Client: The target is an NTF2-related export protein from Neoptera: MSFYQMMRTQIDTACTTAEAFTKLYYESVDKKRHQMARLYMDNGLLVWNGNGANGKDDIQKFFQELPRTEHTLTTLDAQPIVDDAVATQLTFLIQVSGTVRLSGAPMKPFQQTFMITAQGDKWKIVSDCFRLQDGLF

The starting design is an 86-residue minibinder: SRSAMRIEMKALLRAVFRFLKRNQHSRLAGDPDYQELMRTFVELNKEVGLAMVNMDESEEAYERDLELYREALELYRFAKRLERRQ

Computed backbone of the complex, before any changes:
Amino acid sequence: MSFYQMMRTQIDTACTTAEAFTKLYYESVDKKRHQMARLYMDNGLLVWNGNGANGKDDIQKFFQELPRTEHTLTTLDAQPIVDDAVATQLTFLIQVSGTVRLSGAPMKPFQQTFMITAQGDKWKIVSDCFRLQDGLF
Amino acid sequence: SRSAMRIEMKALLRAVFRFLKRNQHSRLAGDPDYQELMRTFVELNKEVGLAMVNMDESEEAYERDLELYREALELYRFAKRLERRQ
């Protein structure tokens, strides 16, 4: 195995970590919503269907005001951020698609993009962009 | 503490990574021990990343982290032995 082949294997590491993290994330938002802020960097950014929240306190407030959710994941893709740019920090880009049911509303498709980074001994969200993918129809 | 062990595991793995990168074009690149070091690094780096998702504070989680720490330390020592041979 060459060093280049080893670097490509980091994609598999990102996917494995991303699967574990997204399981934690969606279990939290659906069932343990009081814990959401702990998943974010202190200065983390959330943009939820066009609604922005900056920092842990605003993010926690946003989730406590959001109707109850049930997420079902369909696809998950992950990739590491280029090693030279984050040599002292492990950072992954995670892209998820699936469906979500908000309380009182029909099930809708969504896409969500996370950038997560290793901070101390935990993974934390740097940025989070969620979009409902319901068309005009 | 578990936090300290995880931080040290990352530091040990980072040192191994730098050794692998530094030697990718050297005579070591074909060495079976270098190849074994690389394979073991890939697997252990994945396991440490997964452990950092886990927020369980149980004794079982502590013991798992301790075992990963021992493996990271042994991998680092392997890299150092290989470095001294070459």

Where does it sit?

Consultant: Its first two helices lie across the target. Binder Phe17, Leu20, Met38, Phe41 and Val42 gather around target Phe3 and Met6. Binder Leu50 meets target Thr16, and binder Val53 meets target Ala20, Leu24 and Trp123. Binder Arg6, Ile7 and Lys10 reach the target's Gly120–Asp121 loop. All structures and outcomes here are computed, not measured.

Client: Is changing binder asparagine 45 to phenylalanine and leucine 50 to phenylalanine likely to strengthen binding?

Consultant: No, it probably weakens it greatly. Binder Asn45 has no steady partner, while Leu50 rests against target Thr16. With both rings present, the binder cannot be placed reliably. Crowding is plausible, but neither replacement can be singled out.

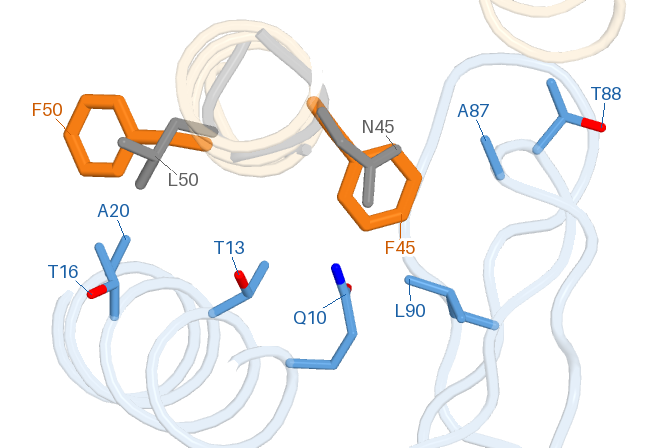
Asparagine 45 and leucine 50 to phenylalanine near target Gln10, Thr13 and Thr16, with old side chains gray, new ones orange and target residues blue. Only one of the repeated predictions is pictured each time, with dashes for its possible hydrogen bonds; the description keeps to bonds found in a majority of the models.

Client: How do valine 53 to isoleucine and arginine 64 to glutamate affect complex formation?

Consultant: They are predicted to leave it about the same. Binder Ile53 keeps valine's partners and adds target Thr17 and Phe21, without evident benefit. Binder position 64 has no lasting contact either way. The baseline, meaning the best design so far, remains the starting one.

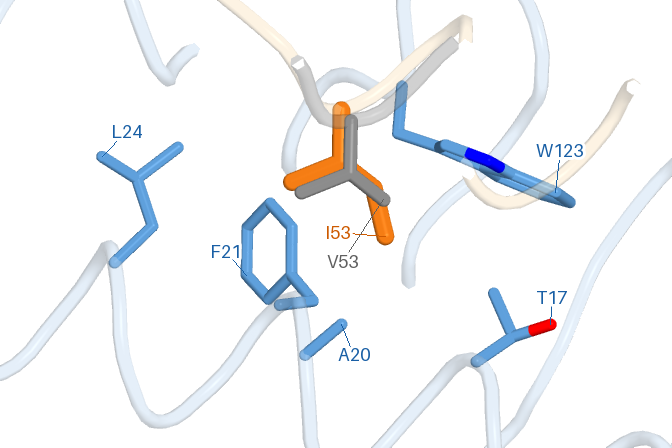
Valine 53 to isoleucine among target Thr17, Ala20, Phe21, Leu24 and Trp123.

Client: Is glycine 49 to serine with valine 53 to lysine harmful or helpful?

Consultant: Very harmful, by prediction. In the baseline, binder Gly49 hydrogen-bonds through its backbone to target Trp123, and binder Val53 covers a hydrophobic patch. The variant has no dependable placement, perhaps because burying lysine's charge there is costly.

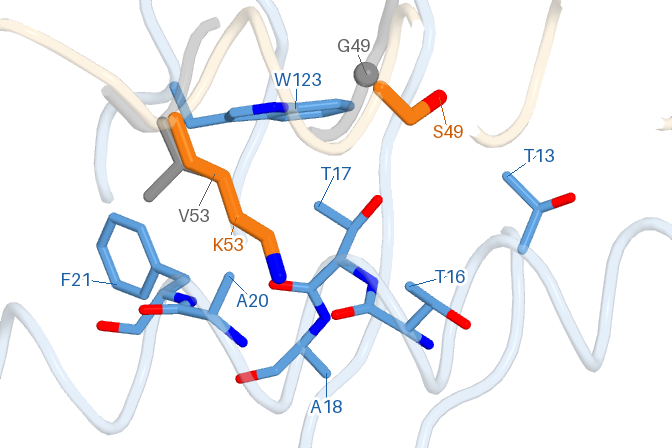
Glycine 49 to serine and valine 53 to lysine, overlaid on the baseline pose near target Thr17, Ala20 and Trp123.

Client: Should phenylalanine 17 to histidine and valine 53 to methionine go into affinity maturation?

Consultant: No; they seem to undermine predicted binding. Binder His17 keeps target Phe3, reaches Ala87 and hydrogen-bonds to the Ala85 backbone, but loses Met6 and Met7. Binder Met53 trades target Ala20 and Leu24 for Thr17 and Phe21, and binder Met52 leaves target Ala118. The new contacts may not repay the lost nonpolar packing.

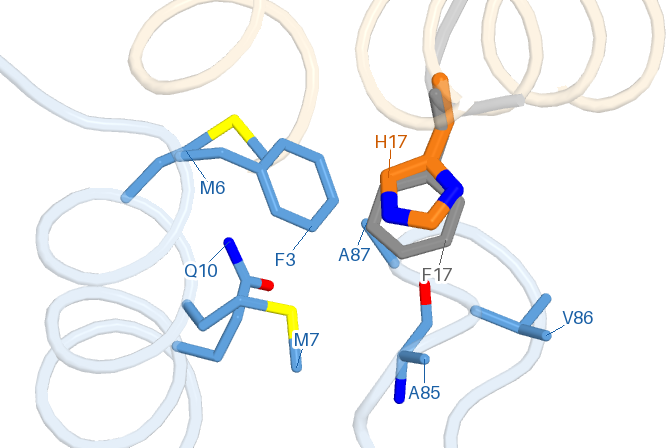
Phenylalanine 17 to histidine near target Phe3, Met6, Met7 and Ala85.

Client: With methionine 38 to alanine and valine 53 to lysine, binding about equals the baseline's. True or false?

Consultant: False; it is predicted to be far worse, with no trustworthy arrangement. Alanine probably cannot reproduce binder Met38's packing against target Met1, Ser2 and Met6. Lysine at binder position 53 is again suspect, though not isolated.

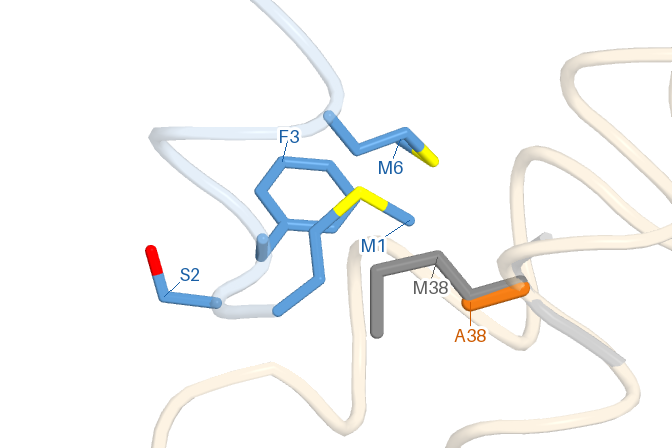
Methionine 38 to alanine, overlaid on the baseline pose near target Met1, Ser2 and Met6.

Client: Are phenylalanine 17 to asparagine and glutamine 24 to isoleucine likely to strengthen binding?

Consultant: No, they probably weaken it sharply. Both original residues touch target Phe3, and the variant's position is uncertain. A small, polar asparagine seems a poor substitute for a ring that also covers target Met6 and Met7.

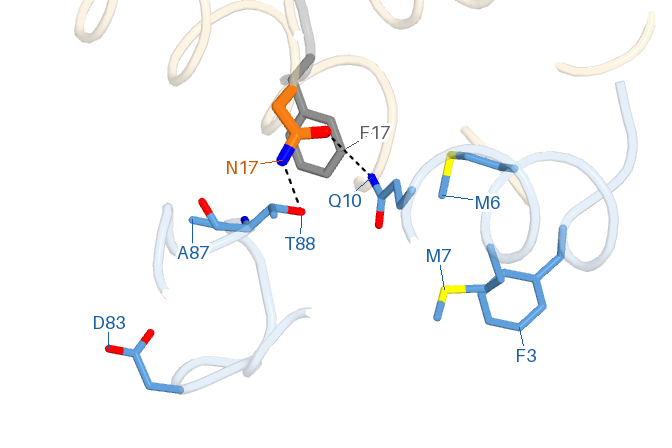
Phenylalanine 17 to asparagine near target Phe3, Met6 and Met7.

Client: What do you predict for arginine 14 to leucine with phenylalanine 17 to asparagine?

Consultant: Complex formation is predicted to be disfavoured. Binder Arg14 only grazes target Thr88, whereas the leucine settles against target Ala87. Binder Asn17 touches target Phe3 and Ala87 but loses both methionines, as histidine does, which may explain the decline. Binder Arg6 also loses its salt bridge to target Asp121.

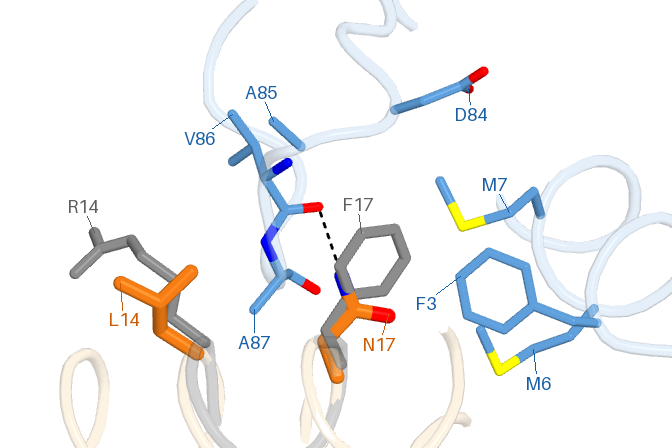
Arginine 14 to leucine and phenylalanine 17 to asparagine near target Phe3, Met6, Met7 and Ala87.

Client: Do leucine 20 to arginine and methionine 52 to serine help or harm the complex?

Consultant: They are expected to harm it severely, and no clear binding mode emerges. Binder Leu20 normally touches target Phe3, while binder Met52 spans target Ala118, Asp121 and Lys122. Adding charge at one and shortening the other could disturb both ends of the interface.

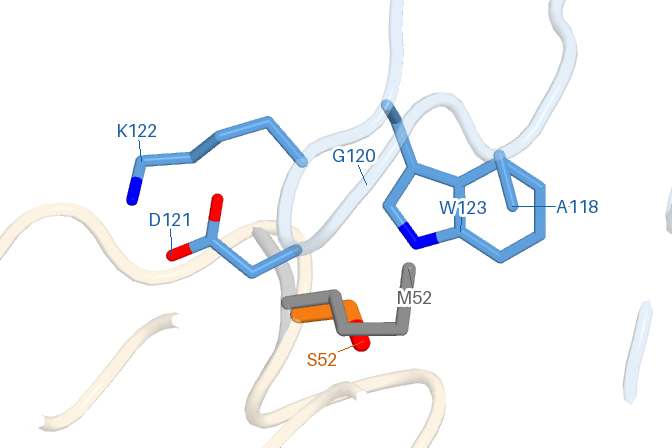
Methionine 52 to serine, overlaid on the baseline pose near target Ala118, Asp121 and Lys122.

Client: Should arginine 14 to lysine and leucine 50 to phenylalanine go forward?

Consultant: No; predicted binding falls steeply, and the binder has no reliable placement. Lysine preserves the charge at a marginal contact, so I suspect the ring replacing leucine against target Thr16. Both steps containing it fare badly, although neither tests it alone.

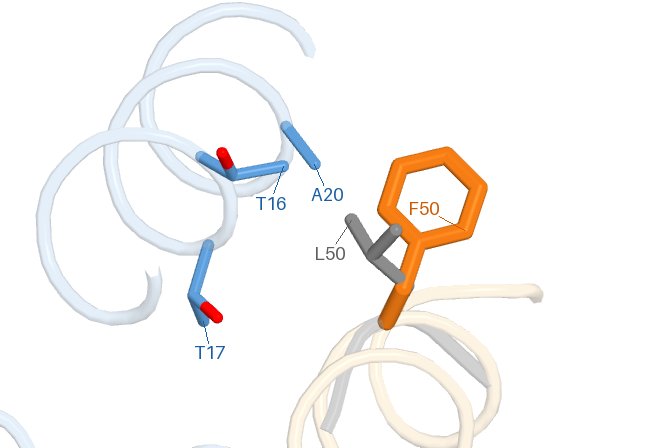
Leucine 50 to phenylalanine near target Thr16, Thr17 and Ala20.

Client: Arginine 39 to phenylalanine leaves binding about equal. True or false?

Consultant: False; the variant is predicted to bind worse. The arginine only brushes target Met1, while the ring packs against it. That added contact does not explain the decline.

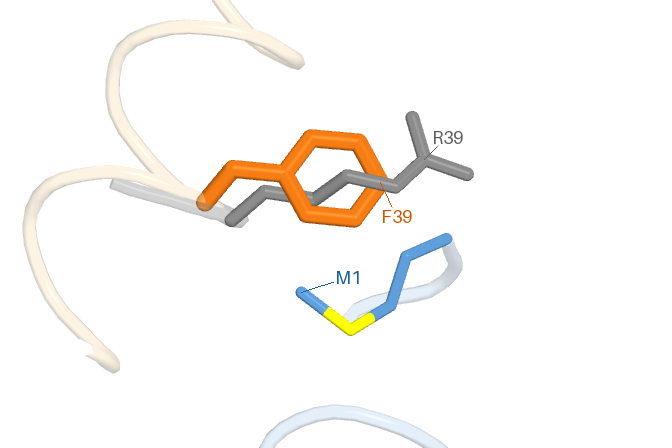
Arginine 39 to phenylalanine beside target Met1.

Client: Are phenylalanine 41 to histidine and valine 53 to phenylalanine likely to tighten binding?

Consultant: No, they probably weaken it. Binder His41 retains little of the original packing against target Met6. Binder Phe53 gains target Thr17 and Phe21 but loses Leu24, and binder Arg6's salt bridge disappears. Either replacement could be responsible.

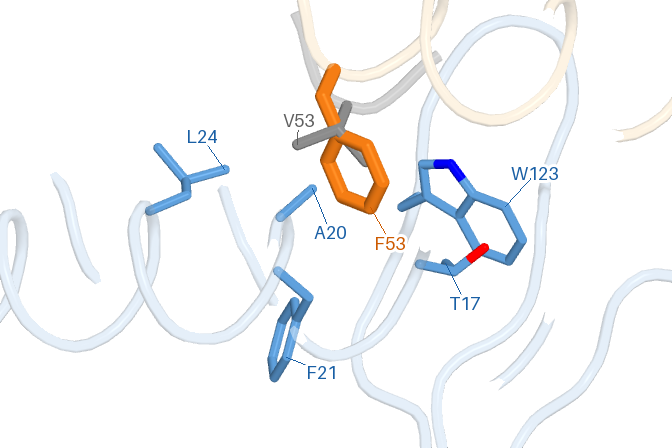
Valine 53 to phenylalanine among target Thr17, Ala20, Phe21, Leu24 and Trp123.

Client: What happens with phenylalanine 17 to proline and leucine 20 to tyrosine?

Consultant: Complex formation is predicted to be strongly disfavoured, with no credible geometry. Both original side chains lean on target Phe3. Proline removes the aromatic ring and lacks the backbone hydrogen a helix needs, so it may also distort the binder's first helix.

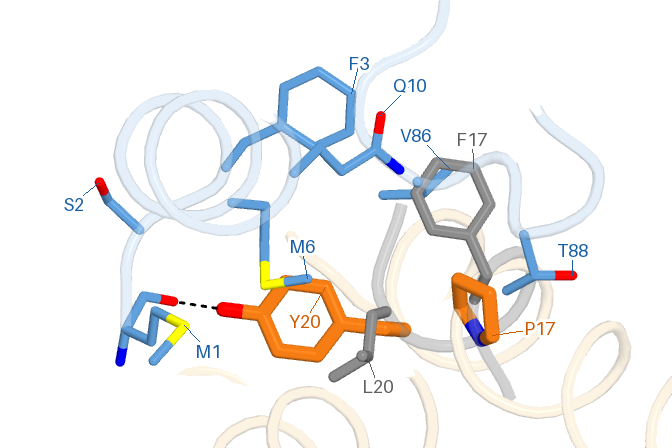
Phenylalanine 17 to proline and leucine 20 to tyrosine near target Phe3 and Met6.

Client: Is arginine 39 to lysine with valine 53 to tyrosine harmful or helpful?

Consultant: Very harmful in the prediction, which leaves the binder's position unresolved. The lysine is a conservative change at a faint contact with target Met1. More plausibly, tyrosine's bulk and hydroxyl fit poorly where valine meets target Ala20, Leu24 and Trp123.

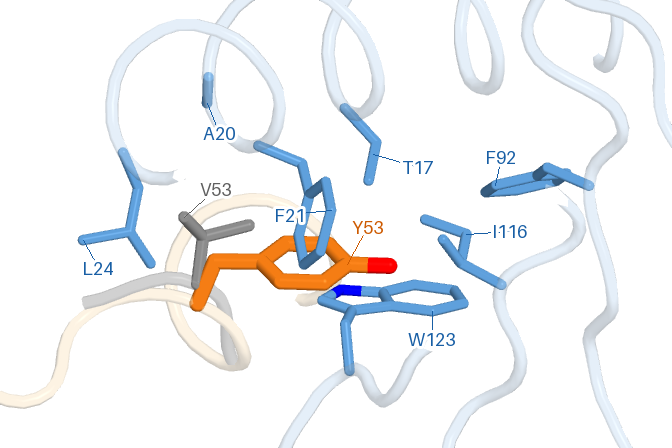
Valine 53 to tyrosine, overlaid on the baseline pose near target Ala20, Phe21, Leu24 and Trp123.

Client: Should serine 3 to alanine and lysine 10 to arginine go into affinity maturation?

Consultant: Yes; they seem to boost predicted binding, and both enter the baseline. Binder Ala3 nestles against target Asp121, which serine hardly reaches, and binder Arg10 keeps lysine's hydrogen bond to the target Gly120 backbone. Elsewhere, binder Arg14 gains packing with target Val86, binder Lys21 a hydrogen bond to the target Asp84 backbone, and binder Lys46 a salt bridge to target Asp12. Alanine may steady the helix, but the credit belongs to the pair.

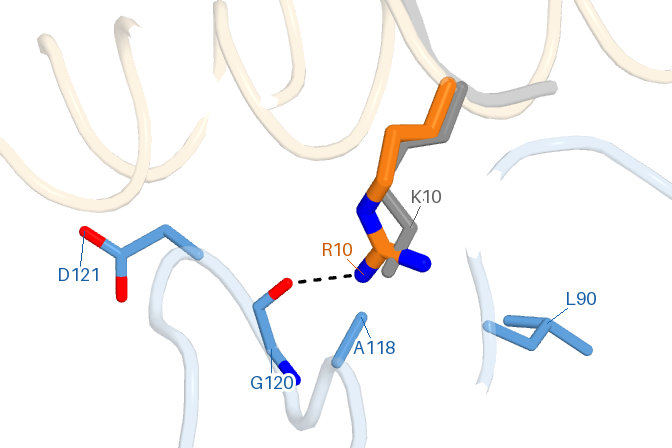
Lysine 10 to arginine near target Ala118, Gly120 and Asp121.

Client: With glycine 49 to serine alone, binding about matches this new baseline. True or false?

Consultant: False; it is predicted to be better, so serine is carried forward. Binder Ser49 keeps the backbone hydrogen bond to target Trp123 and adds one to target Thr17. Binder Met52 also gains a backbone-to-backbone bond with target Trp123. A small hydroxyl apparently suits this spot, which points to lysine as the problem in the earlier pairing.

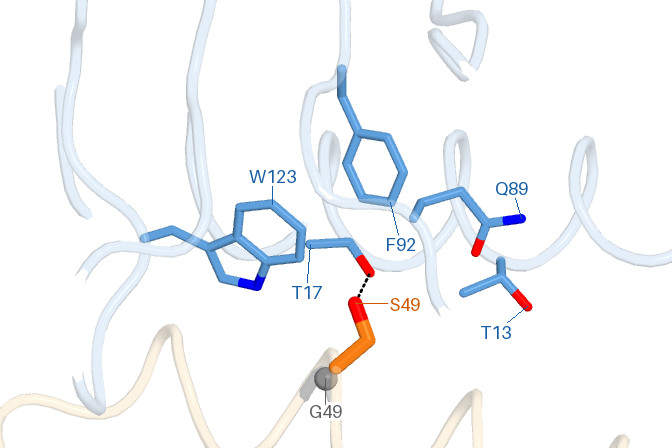
Glycine 49 to serine near target Thr17 and Trp123.

Client: Are methionine 38 to arginine and leucine 50 to valine likely to strengthen binding?

Consultant: No, they are probably neutral, and the baseline stays. Binder Arg38 keeps target Ser2 and Met6, loses Phe3 and hydrogen-bonds to the Met1 backbone. Binder Val50 still meets target Thr16. Extra packing by binder Leu20 and Val53 may offset polar links lost by binder Arg6, Gln35 and Met52.

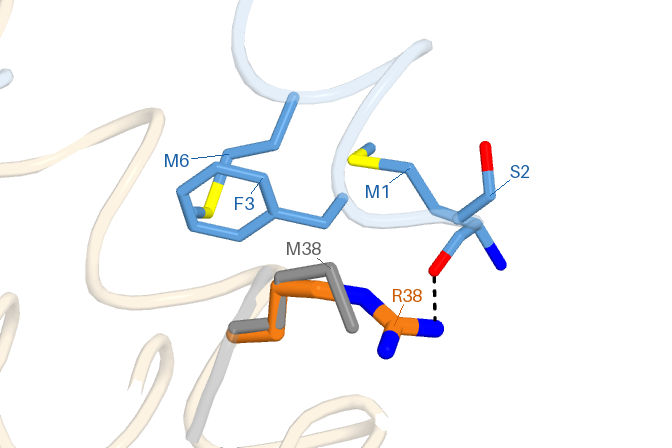
Methionine 38 to arginine near target Met1, Ser2, Phe3 and Met6.

Client: How do alanine 3 to glycine and arginine 14 to glutamate affect complex formation?

Consultant: They are predicted to leave it essentially unaffected, so neither is kept. Binder position 3 loosens from target Asp121, and binder position 14 now only skims target Ala85, Val86 and Thr88. Those packing contacts seem dispensable.

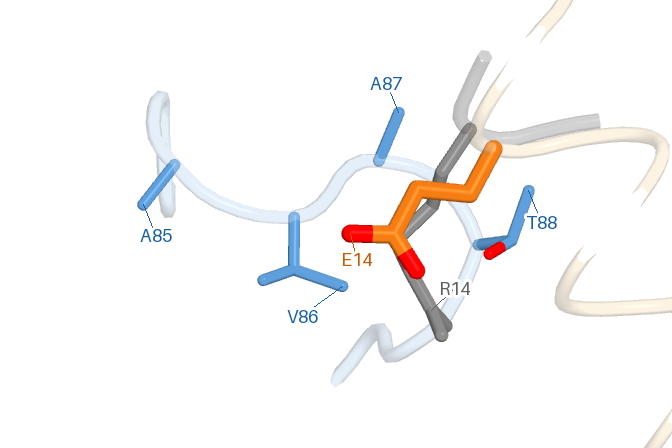
Arginine 14 to glutamate near target Ala85, Val86 and Thr88.

Client: Are phenylalanine 17 to tyrosine and valine 53 to tryptophan harmful or helpful?

Consultant: Very harmful, as modelled. Binder Tyr17 keeps target Phe3, Met6 and Met7 but trades Val86 and Ala87 for Asp84. Binder Trp53 reaches beyond target Ala20 and Phe21 to Thr17, Leu24, Ile116 and Trp123. However, binder Ser49 loses its bond to target Thr17, binder Lys46 leaves target Thr13, and binder Arg6's salt bridge breaks. The larger rings may gain contact by displacing their neighbours.

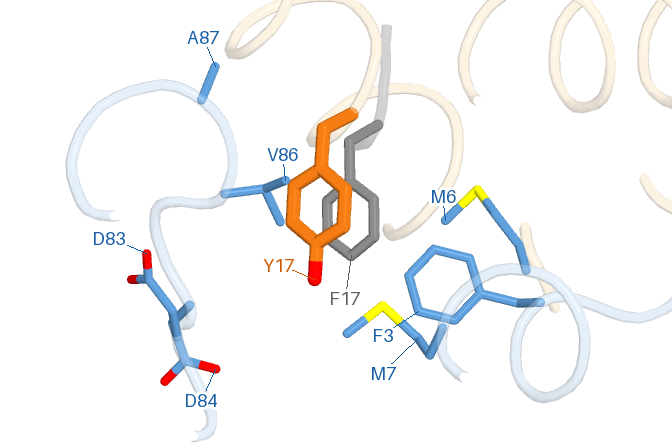
Phenylalanine 17 to tyrosine near target Phe3, Met6, Met7 and Asp84.

Client: Should arginine 6 to phenylalanine and alanine 79 to methionine go forward?

Consultant: Yes; predicted binding improves, and both join the baseline. Binder Phe6 still lies against target Asp121, giving up arginine's salt bridge and hydrogen bond but removing a positive charge near target Lys122. Binder Arg2 takes over both bonds, though it too sits near that lysine. Binder Ala3 loses target Asp121, and binder Met55 loses target Lys122. Binder position 79 has no steady contact before or after. The reorganized loop contacts may help, but this step cannot separate the two replacements.

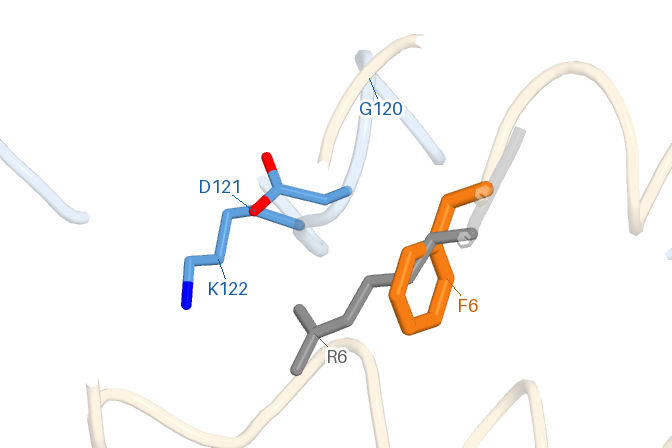
Arginine 6 to phenylalanine near target Gly120, Asp121 and Lys122.

Client: Which design is best overall?

Consultant: The one combining serine 3 to alanine, arginine 6 to phenylalanine, lysine 10 to arginine, glycine 49 to serine and alanine 79 to methionine. It has a confidently modelled interface and is predicted to bind far better than the start: SRAAMFIEMRALLRAVFRFLKRNQHSRLAGDPDYQELMRTFVELNKEVSLAMVNMDESEEAYERDLELYREALELYRFMKRLERRQ

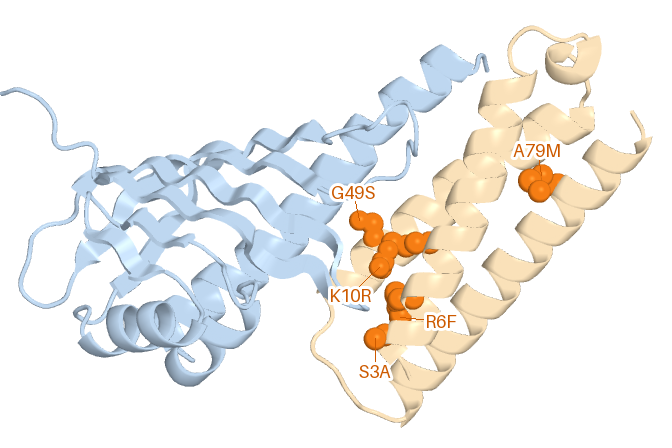
The whole final complex, with the target pale blue, the binder pale orange and side chains that differ from the start as orange spheres.

Client: What does this target want from a binder?

Consultant: The predictions favour nonpolar cover for target Phe3, Met6 and Met7, supplied by binder Phe17 with Leu20, Met38, Phe41 and Val42. They favour modest aliphatic residues further along: leucine or valine at binder position 50 against target Thr16, and valine or isoleucine at 53 against target Ala20, Phe21 and Leu24.

Serine at binder position 49, bonding to target Thr17 and Trp123, is the only gain traced to a single replacement. Around the target's Gly120–Trp123 stretch, the favoured arrangement combines packing by binder Phe6 and Met52 with hydrogen bonds from binder Arg2 and Arg10.

The predictions discourage polar residues or proline at binder position 17, phenylalanine at 39 or 50, and lysine or aromatic rings at 53. Except for position 39, those warnings are inferred from paired replacements. Throughout, fit appears to matter more than added bulk.